The design begins as a nanobody set against a DUF59 domain-containing protein from Bacteroidota.

Target: MIEPKSDIEKDILLALQQVFDPEIPVNIYELGLIYGLEVDKANNVLVTMTLTSPNCPAADQLVEDVKSAVEDVPKVADVDIKIVFEPEWSMKMMSEAALLELGML

Starting nanobody: QVKLQESGGGLVQPGESLTLSCAVSVRSFRVLVLGWYRQAPGKQREMVASINNDGRTKYLDSVKGRFTVSRDNTKNTVKLQMNSLKPEDTAIYYCNALLPSDDSLRSYWGQGTQVTVSS

Structure prediction before any mutation:
Amino acid sequence: MIEPKSDIEKDILLALQQVFDPEIPVNIYELGLIYGLEVDKANNVLVTMTLTSPNCPAADQLVEDVKSAVEDVPKVADVDIKIVFEPEWSMKMMSEAALLELGML
Amino acid sequence: QVKLQESGGGLVQPGESLTLSCAVSVRSFRVLVLGWYRQAPGKQREMVASINNDGRTKYLDSVKGRFTVSRDNTKNTVKLQMNSLKPEDTAIYYCNALLPSDDSLRSYWGQGTQVTVSS
Repeated sequence: MIEPKSDIEKDILLALQQVFDPEIPVNIYELGLIYGLEVDKANNVLVTMTLTSPNCPAADQLVEDVKSAVEDVPKVADVDIKIVFEPEWSMKMMSEAALLELGML
Repeated sequence: QVKLQESGGGLVQPGESLTLSCAVSVRSFRVLVLGWYRQAPGKQREMVASINNDGRTKYLDSVKGRFTVSRDNTKNTVKLQMNSLKPEDTAIYYCNALLPSDDSLRSYWGQGTQVTVSS
């Protein structure tokens, strides 16, 4: 799980918790889809994230939802989303709270 | 694999009730996380209700108190009881199953059933 190092990063991570996976009823932060968060001096944001499957047909919509959620955070300038598939996502990346919520613990 | 088939959709008047049913063909029904999603024309598909293997449920805020999801592990079915239906509930309703396997989750969908609430 990514931990915030600044107030703006905390606000971004909270915004990401409002974005849900289109097929799993868990927000993408608790699902473990966020691999990296970089904020530069000008408050340009790079979110590095993955998908639960490389063949997800709703990937474009999810990326748009992530971008919109982060853009709505105060003081955030430009937002870029980078999709990666390494490391491959697995259920081990889910928070304990998410696993309990789905009945998988 | 997992096969899902919805039934129970139809045309109703506001304030009426419908029960959707989803028959799930799978070896291990008890491990599934089951859910109902809906998609209205021109809108994104949204989660309506989910029920995990322990019977714990979640609901979309706008349907809380009106809709109830339940599962029958003997008949391998999941149902959505929809009471006090409103025109805003008009959509295609899809049954969904999440199958955990080792480190992965696989998502399976039914074909959908139309629910129309007339004005």

Residues are numbered sequentially along each chain, not by an antibody scheme. All structures and changes in binding here are computed, and none is measured.

The nanobody's CDR3 lays Leu98, Pro100 and Leu105 over a hydrophobic patch formed by the target's Ile24, Trp89, Met91 and Met104, with Asp103 pairing with target Lys92 alongside. Val33 of CDR1 and the CDR2 loop meet the target's Glu101–Gly103 stretch, and CDR2 also touches target Pro25. Framework residues Tyr37 and Trp109 hydrogen-bond to target Glu23.

## Candidate 1

What happens with threonine in place of the binder's Asn53 and alanine in place of Ser107?

Prediction: Computed binding goes up sharply. In CDR2, Thr53 keeps the hydrogen bond to the backbone of target Gly103, though it no longer packs there. In CDR3, Ala107 rests on target Glu23 as serine does. These similar contacts do not explain the gain, and neither substitution can be credited alone. Both carry forward.

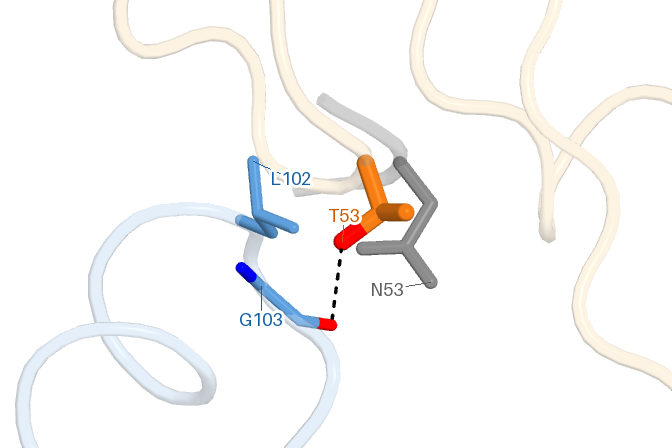
Threonine in place of Asn53 near target Leu102 and Gly103, with the old side chain gray, the new one orange and target residues blue. Dashes in these pictures mark polar contacts in a single prediction; some don't hold up in repeat predictions, and the text doesn't count them.

## Candidate 2

How does CDR3 fare with isoleucine in place of Pro100 and lysine in place of Ala107?

Prediction: It scores far below the best design so far, and no reliable pose emerges. Pro100 normally lies on the target's Met91 and Met104, and Ala107 on its Glu23. Losing proline's rigidity or crowding alanine's spot could each outweigh any attraction between lysine and glutamate.

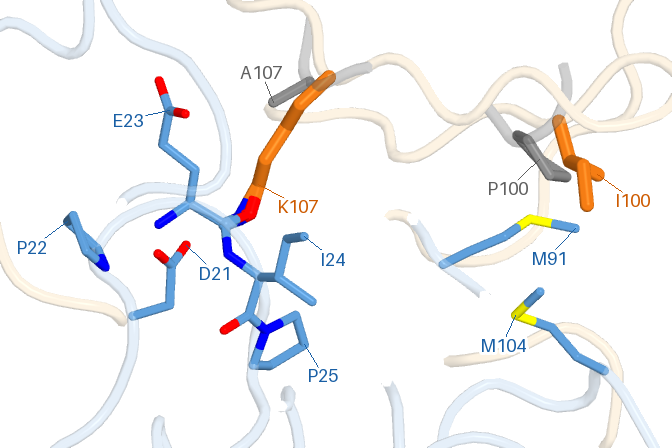
Ile100 and Lys107 with target Asp21 through Pro25, Met91 and Met104.

## Candidate 3

What about alanine in place of Pro100, on its own?

Prediction: The modelled interaction gets weaker. Alanine loses steady contact with target Met91 and Met104. The binder's Leu32 picks up Met104 and Arg30 bonds to target Gly103, but Tyr37, Thr53 and Arg56 lose hydrogen bonds to the target backbone. Proline's ring probably both covers the methionines and holds CDR3 in shape.

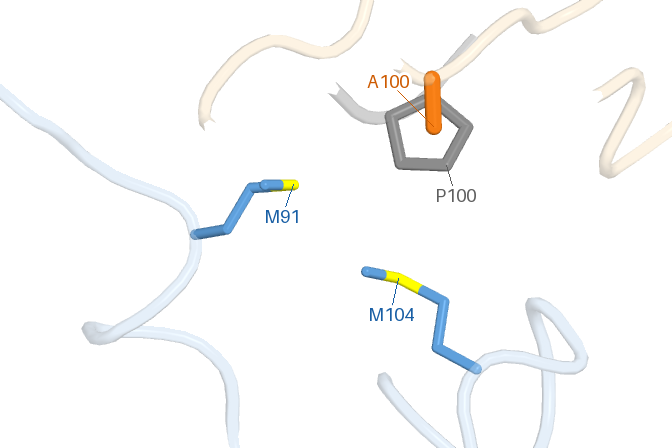
Alanine in place of Pro100 beside target Met91 and Met104.

## Candidate 4

What follows from histidine in place of Arg56 in CDR2 and phenylalanine in place of Leu98 in CDR3?

Prediction: Predicted binding is much weaker. His56 gives up arginine's hydrogen bond to the backbone of target Leu100. Phe98 stays on target Ile24 and also reaches target Leu102, but the binder's Pro100 leaves Met104 and Asp103 loses its backbone bond to Met91. The larger ring may displace CDR3, though the two effects cannot be separated.

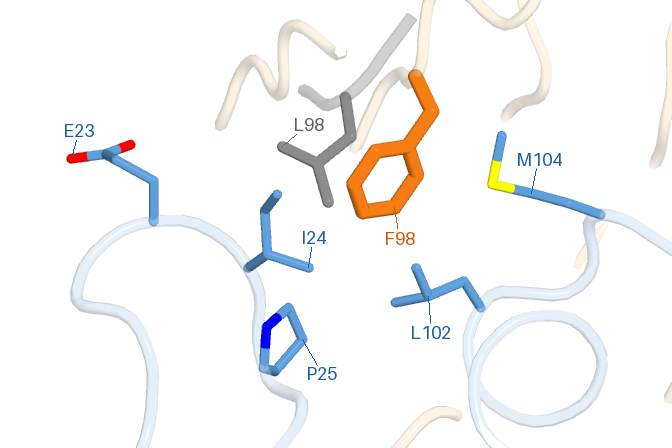
Phenylalanine in place of Leu98 among target Ile24, Pro25, Leu102 and Met104.

## Candidate 5

Where does the design land with leucine in place of both Val33 and Asp103?

Prediction: It is far inferior by the score. Leu33 still sits on target Leu102. The binder's Leu103 keeps the backbone bond to target Met91 and lies against Ser90 and Lys92, but cannot form aspartate's salt bridge with that lysine. The missing charge is a plausible cost, as is extra bulk at 33.

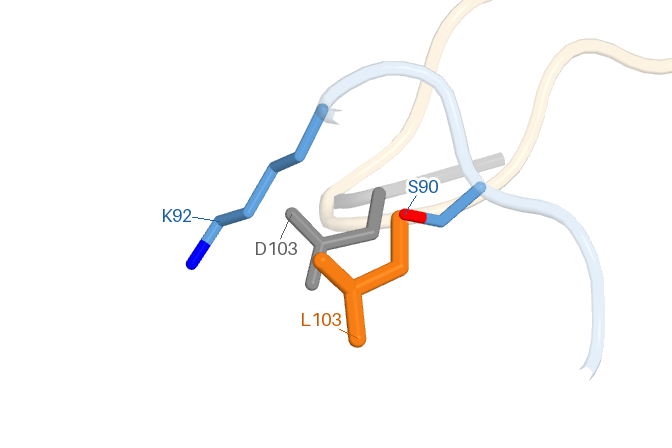
Leucine in place of Asp103 next to target Ser90 and Lys92.

## Candidate 6

What is the effect of phenylalanine in place of both Leu98 and Leu105?

Prediction: Computed binding goes down steeply, leaving no dependable pose. The two leucines share target Ile24, and Leu105 also nestles against the target's Trp89, Met91 and Met104. Phenylalanine is hydrophobic too, so the likely trouble is fitting two broad rings into that space.

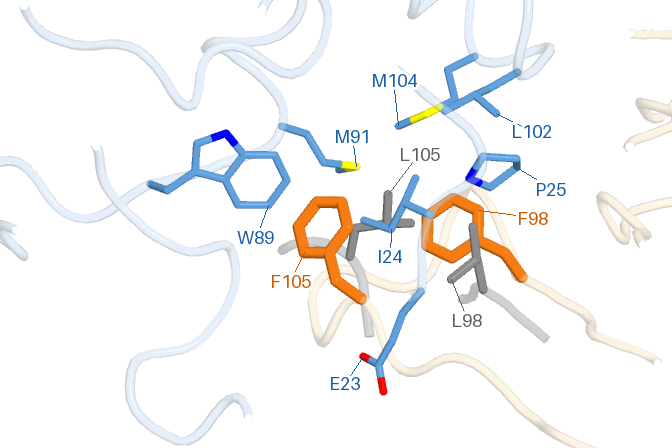
Phe98 and Phe105 with target Ile24, Trp89, Met91, Leu102 and Met104.

## Candidate 7

How do isoleucine in place of Val33 and glutamate in place of Asn52 compare with the best design so far?

Prediction: The pair scores far below it. Both positions still touch target Leu102, but the hydrogen bond from 52 to the backbone of target Glu101 disappears. Glutamate cannot donate a hydrogen bond as asparagine does, and it brings negative charge near an acidic residue, which may contribute.

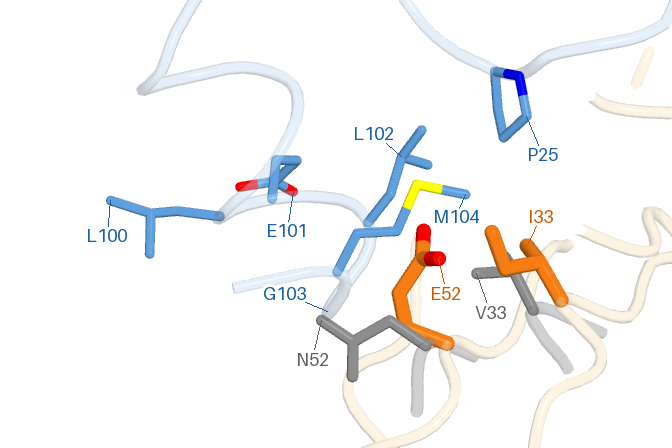
Ile33 and Glu52 beside target Pro25 and Leu100 through Met104.

## Candidate 8

What comes of histidine in place of Lys58 and tryptophan in place of Pro100?

Prediction: The modelled interaction gets much weaker. In CDR2, Lys58 forms a salt bridge with target Glu101 and bonds to the backbone of target Pro25, whereas the shorter histidine only grazes Glu101. Trp100 covers the same methionines as proline, yet the binder's Tyr37 and Thr53 lose hydrogen bonds. New packing elsewhere apparently cannot repay these polar losses.

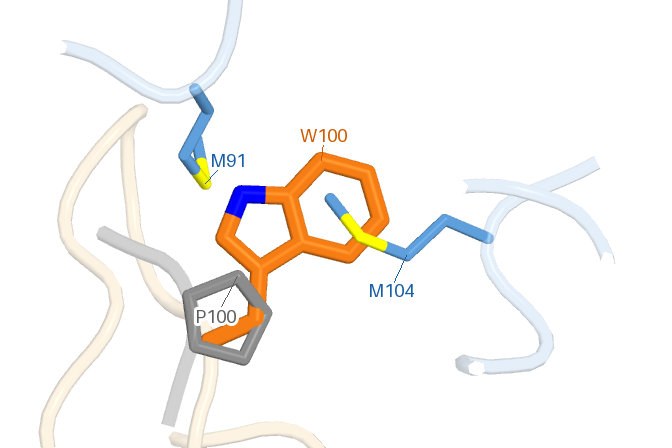
Tryptophan in place of Pro100 with target Met91 and Met104.

## Candidate 9

What if the binder has isoleucine in place of Asn52 and arginine in place of Leu105?

Prediction: Predicted binding is far weaker, and the pose is uncertain. Isoleucine has no side-chain donor for the backbone of target Glu101, and arginine would carry a charge into the hydrophobic patch around target Ile24 and Trp89. Either could be costly.

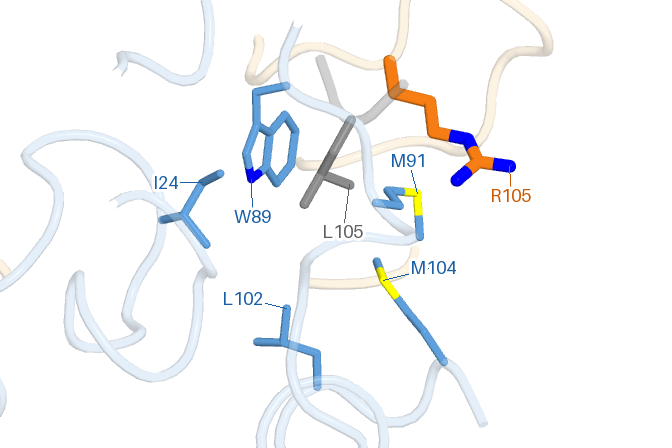
Arginine in place of Leu105, laid onto the earlier design's pose, near target Ile24, Trp89, Met91 and Met104.

## Candidate 10

What does valine in place of Leu98 do?

Prediction: Computed binding goes up. Valine keeps the contact with target Ile24. The binder's Lys58 and Asp103 lose some packing but retain their salt bridges. No new contact accounts for the gain; a compact side chain may simply let CDR3 settle more easily, which would fit the poor showing of both Phe98 candidates. Val98 carries forward.

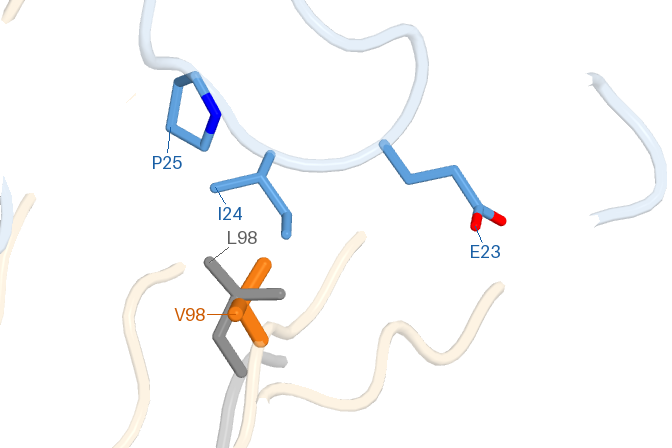
Valine in place of Leu98 beside target Glu23, Ile24 and Pro25.

## Candidate 11

How does CDR2 respond to methionine in place of Arg56 and tryptophan in place of Lys58?

Prediction: This candidate is inferior by the score. Position 56 only brushes target Leu100, before and after. Trp58 makes no lasting contact, forfeiting lysine's bonds to target Glu101 and Pro25. The binder's Met47 gains packing on target Phe20 and Pro25, seemingly too little to compensate.

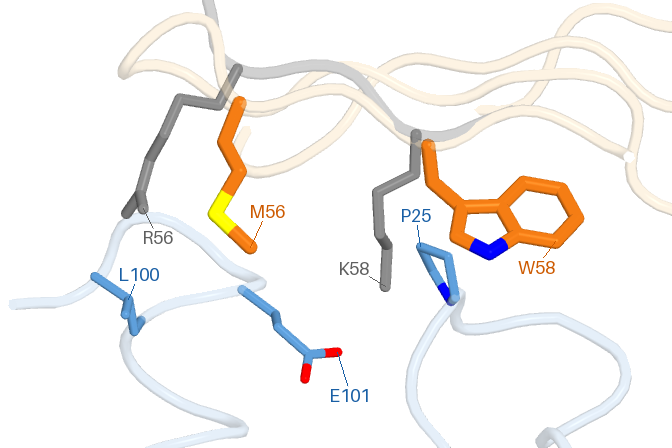
Met56 and Trp58 with target Pro25, Leu100 and Glu101.

## Candidate 12

What changes with isoleucine in place of Val33 and valine in place of Asp54?

Prediction: Predicted binding stays about level, and neither substitution is kept. Ile33 holds target Leu102 but drops valine's contact with Pro25, and position 54 loses a marginal touch on target Gly103. The binder's Asn52 gains packing on Gly103 while Lys58 loses its bond to Pro25. Isoleucine thus seems tolerable at 33.

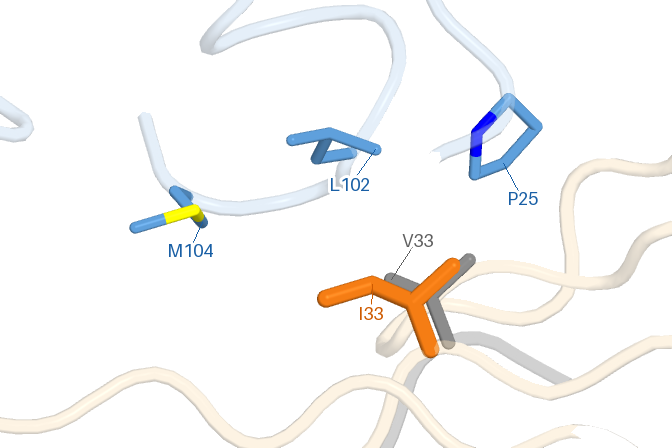
Isoleucine in place of Val33 near target Pro25, Leu102 and Met104.

## Candidate 13

What results from valine in place of Ser50 and proline in place of Leu105?

Prediction: The design scores far below the best so far and finds no convincing pose. Ser50 in CDR2 lies against target Pro25, where valine may be too bulky. Proline would constrain the CDR3 backbone and lacks leucine's reach into the target's hydrophobic patch, where Leu105 now also touches Met94.

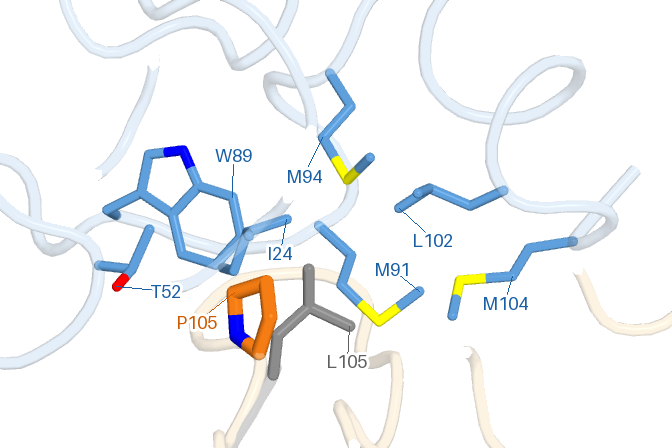
Proline in place of Leu105, laid onto the earlier design's pose, near target Ile24, Trp89, Met91, Met94 and Met104.

## Candidate 14

What about aspartate in place of Ser28 in CDR1?

Prediction: Computed binding is essentially unchanged. Neither side chain steadily contacts the target, so the new charge presumably faces solvent. Ser28 stays.

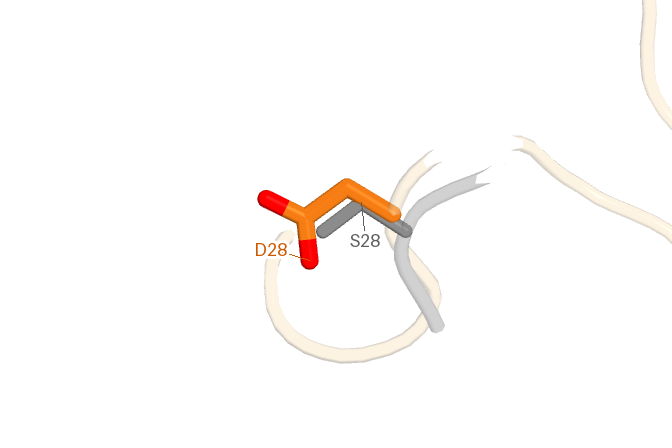
Aspartate in place of Ser28, with no target residue close enough to draw.

## Candidate 15

How does the binder do with tyrosine in place of Ser104 and isoleucine in place of Leu105?

Prediction: The modelled interaction gets far weaker. Ser104 only skims target Trp89 and Met91, while Tyr104 hydrogen-bonds to target Glu88. Ile105 keeps most of leucine's partners but misses target Met104. Branching closer to the backbone may fit this patch less well, although tyrosine could share the blame.

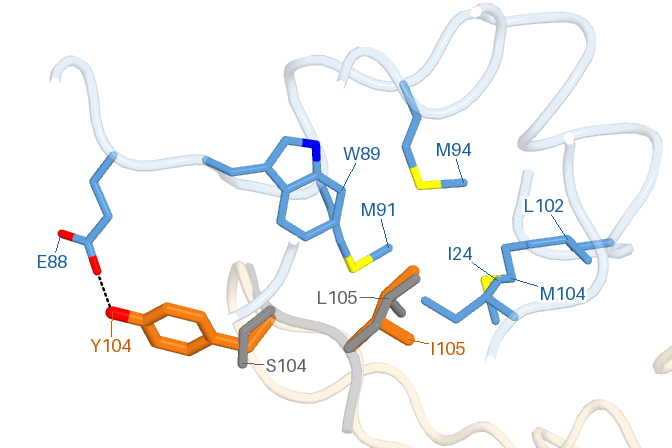
Tyr104 and Ile105 with target Ile24, Glu88, Trp89, Met91 and Met104.

## Candidate 16

What happens in CDR3 with leucine in place of Ser104 and tyrosine in place of Arg106?

Prediction: The pair is superior by the score. Leu104 turns serine's glancing touch into packing on target Trp89, whose flat ring suits a hydrophobic neighbour. Position 106 has no steady target contact either way. The new packing may help, but the gain belongs to the pair, and both carry forward.

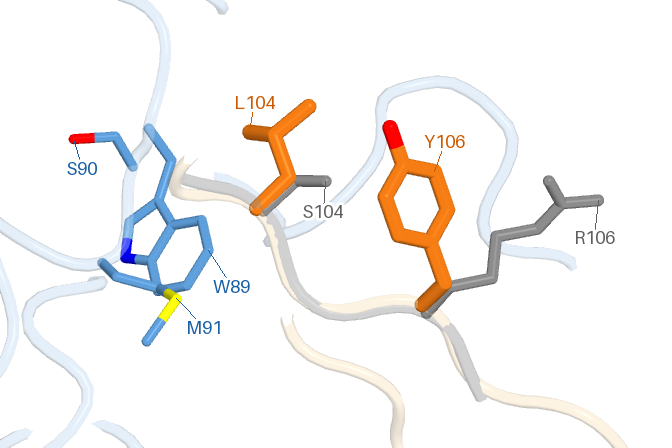
Leu104 and Tyr106 beside target Trp89, Ser90 and Met91.

## Candidate 17

What is the outcome with lysine in place of Ser50 and glycine in place of Asp103?

Prediction: Computed binding goes down sharply. Lys50 stays on target Pro25 and adds a salt bridge and backbone bond to target Glu101, but the binder's Lys58 loses its bond to Pro25. The binder's Gly103 keeps the backbone bond to target Met91 without the salt bridge to Lys92. Crowded lysines, the lost charge or a looser CDR3 could each contribute.

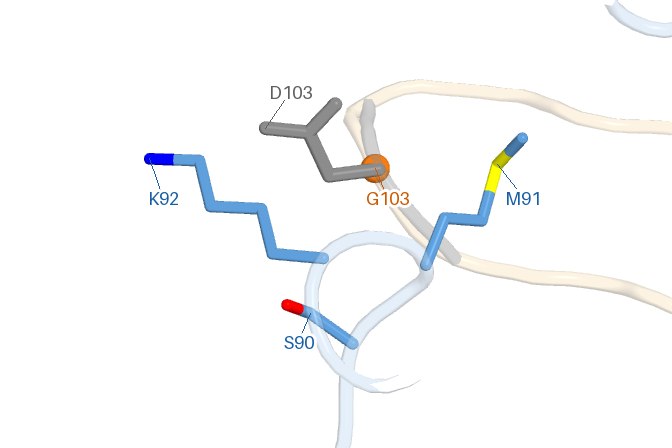
Glycine in place of Asp103 next to target Ser90, Met91 and Lys92.

## Candidate 18

How do asparagine in place of Asp54 and arginine in place of Leu104 fare?

Prediction: They score about even with the best design so far and are not kept. Position 54 remains marginal. Arg104 trades packing on target Trp89 for a salt bridge with target Glu88 and bonds to the backbones of target Thr52 and Trp89, while the binder's Lys58 loses its Pro25 bond. Polar and hydrophobic contacts both appear workable at 104.

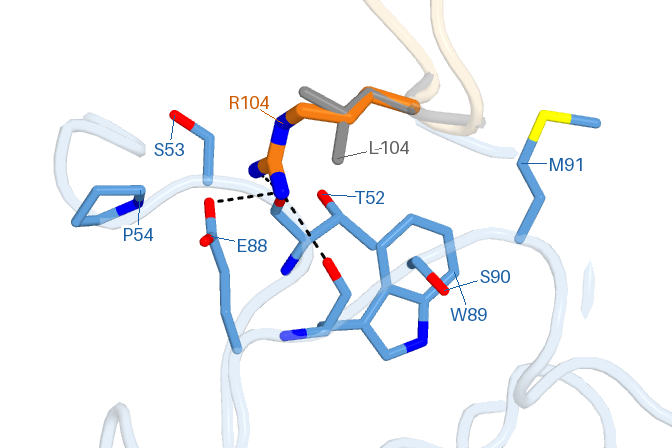
Arginine in place of Leu104 with target Thr52, Glu88 and Trp89.

## The resulting design

Candidate 16 is the best overall. It differs from the start by Thr53, Val98, Leu104, Tyr106 and Ala107, its modelled interface is confident, and its predicted binding is far stronger.

Final nanobody: QVKLQESGGGLVQPGESLTLSCAVSVRSFRVLVLGWYRQAPGKQREMVASINTDGRTKYLDSVKGRFTVSRDNTKNTVKLQMNSLKPEDTAIYYCNAVLPSDDLLYAYWGQGTQVTVSS

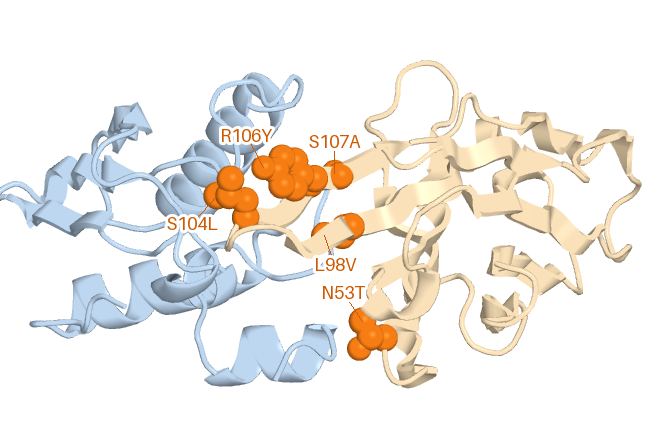
The final complex, with the target pale blue, the binder pale orange and side chains that differ from the start as orange spheres.

## What this target wants

The predictions favor closely fitted hydrophobic side chains in CDR3: compact valine at 98 on target Ile24, proline at 100 on target Met91 and Met104, and leucine at 105 in the middle of the patch. Every candidate replacing Leu105 scores far lower, though each also carries another substitution.

Around that core, they favor a hydrogen-bond donor at binder position 52 for the backbone of target Glu101, lysine at 58 for that glutamate's charge, and aspartate at 103 for target Lys92. Thr53 with Ala107 is favored as a pair, as is Leu104 with Tyr106, although arginine also appears to serve at 104. Positions 28 and 54 look tolerant.

The predictions weigh against aromatic bulk at 98, replacing Pro100, enlarging Ser50 and giving up either salt bridge. Apart from Pro100, those warnings rest on paired substitutions. Added contacts alone are a poor guide here, since several candidates gain some and are still predicted to bind more weakly.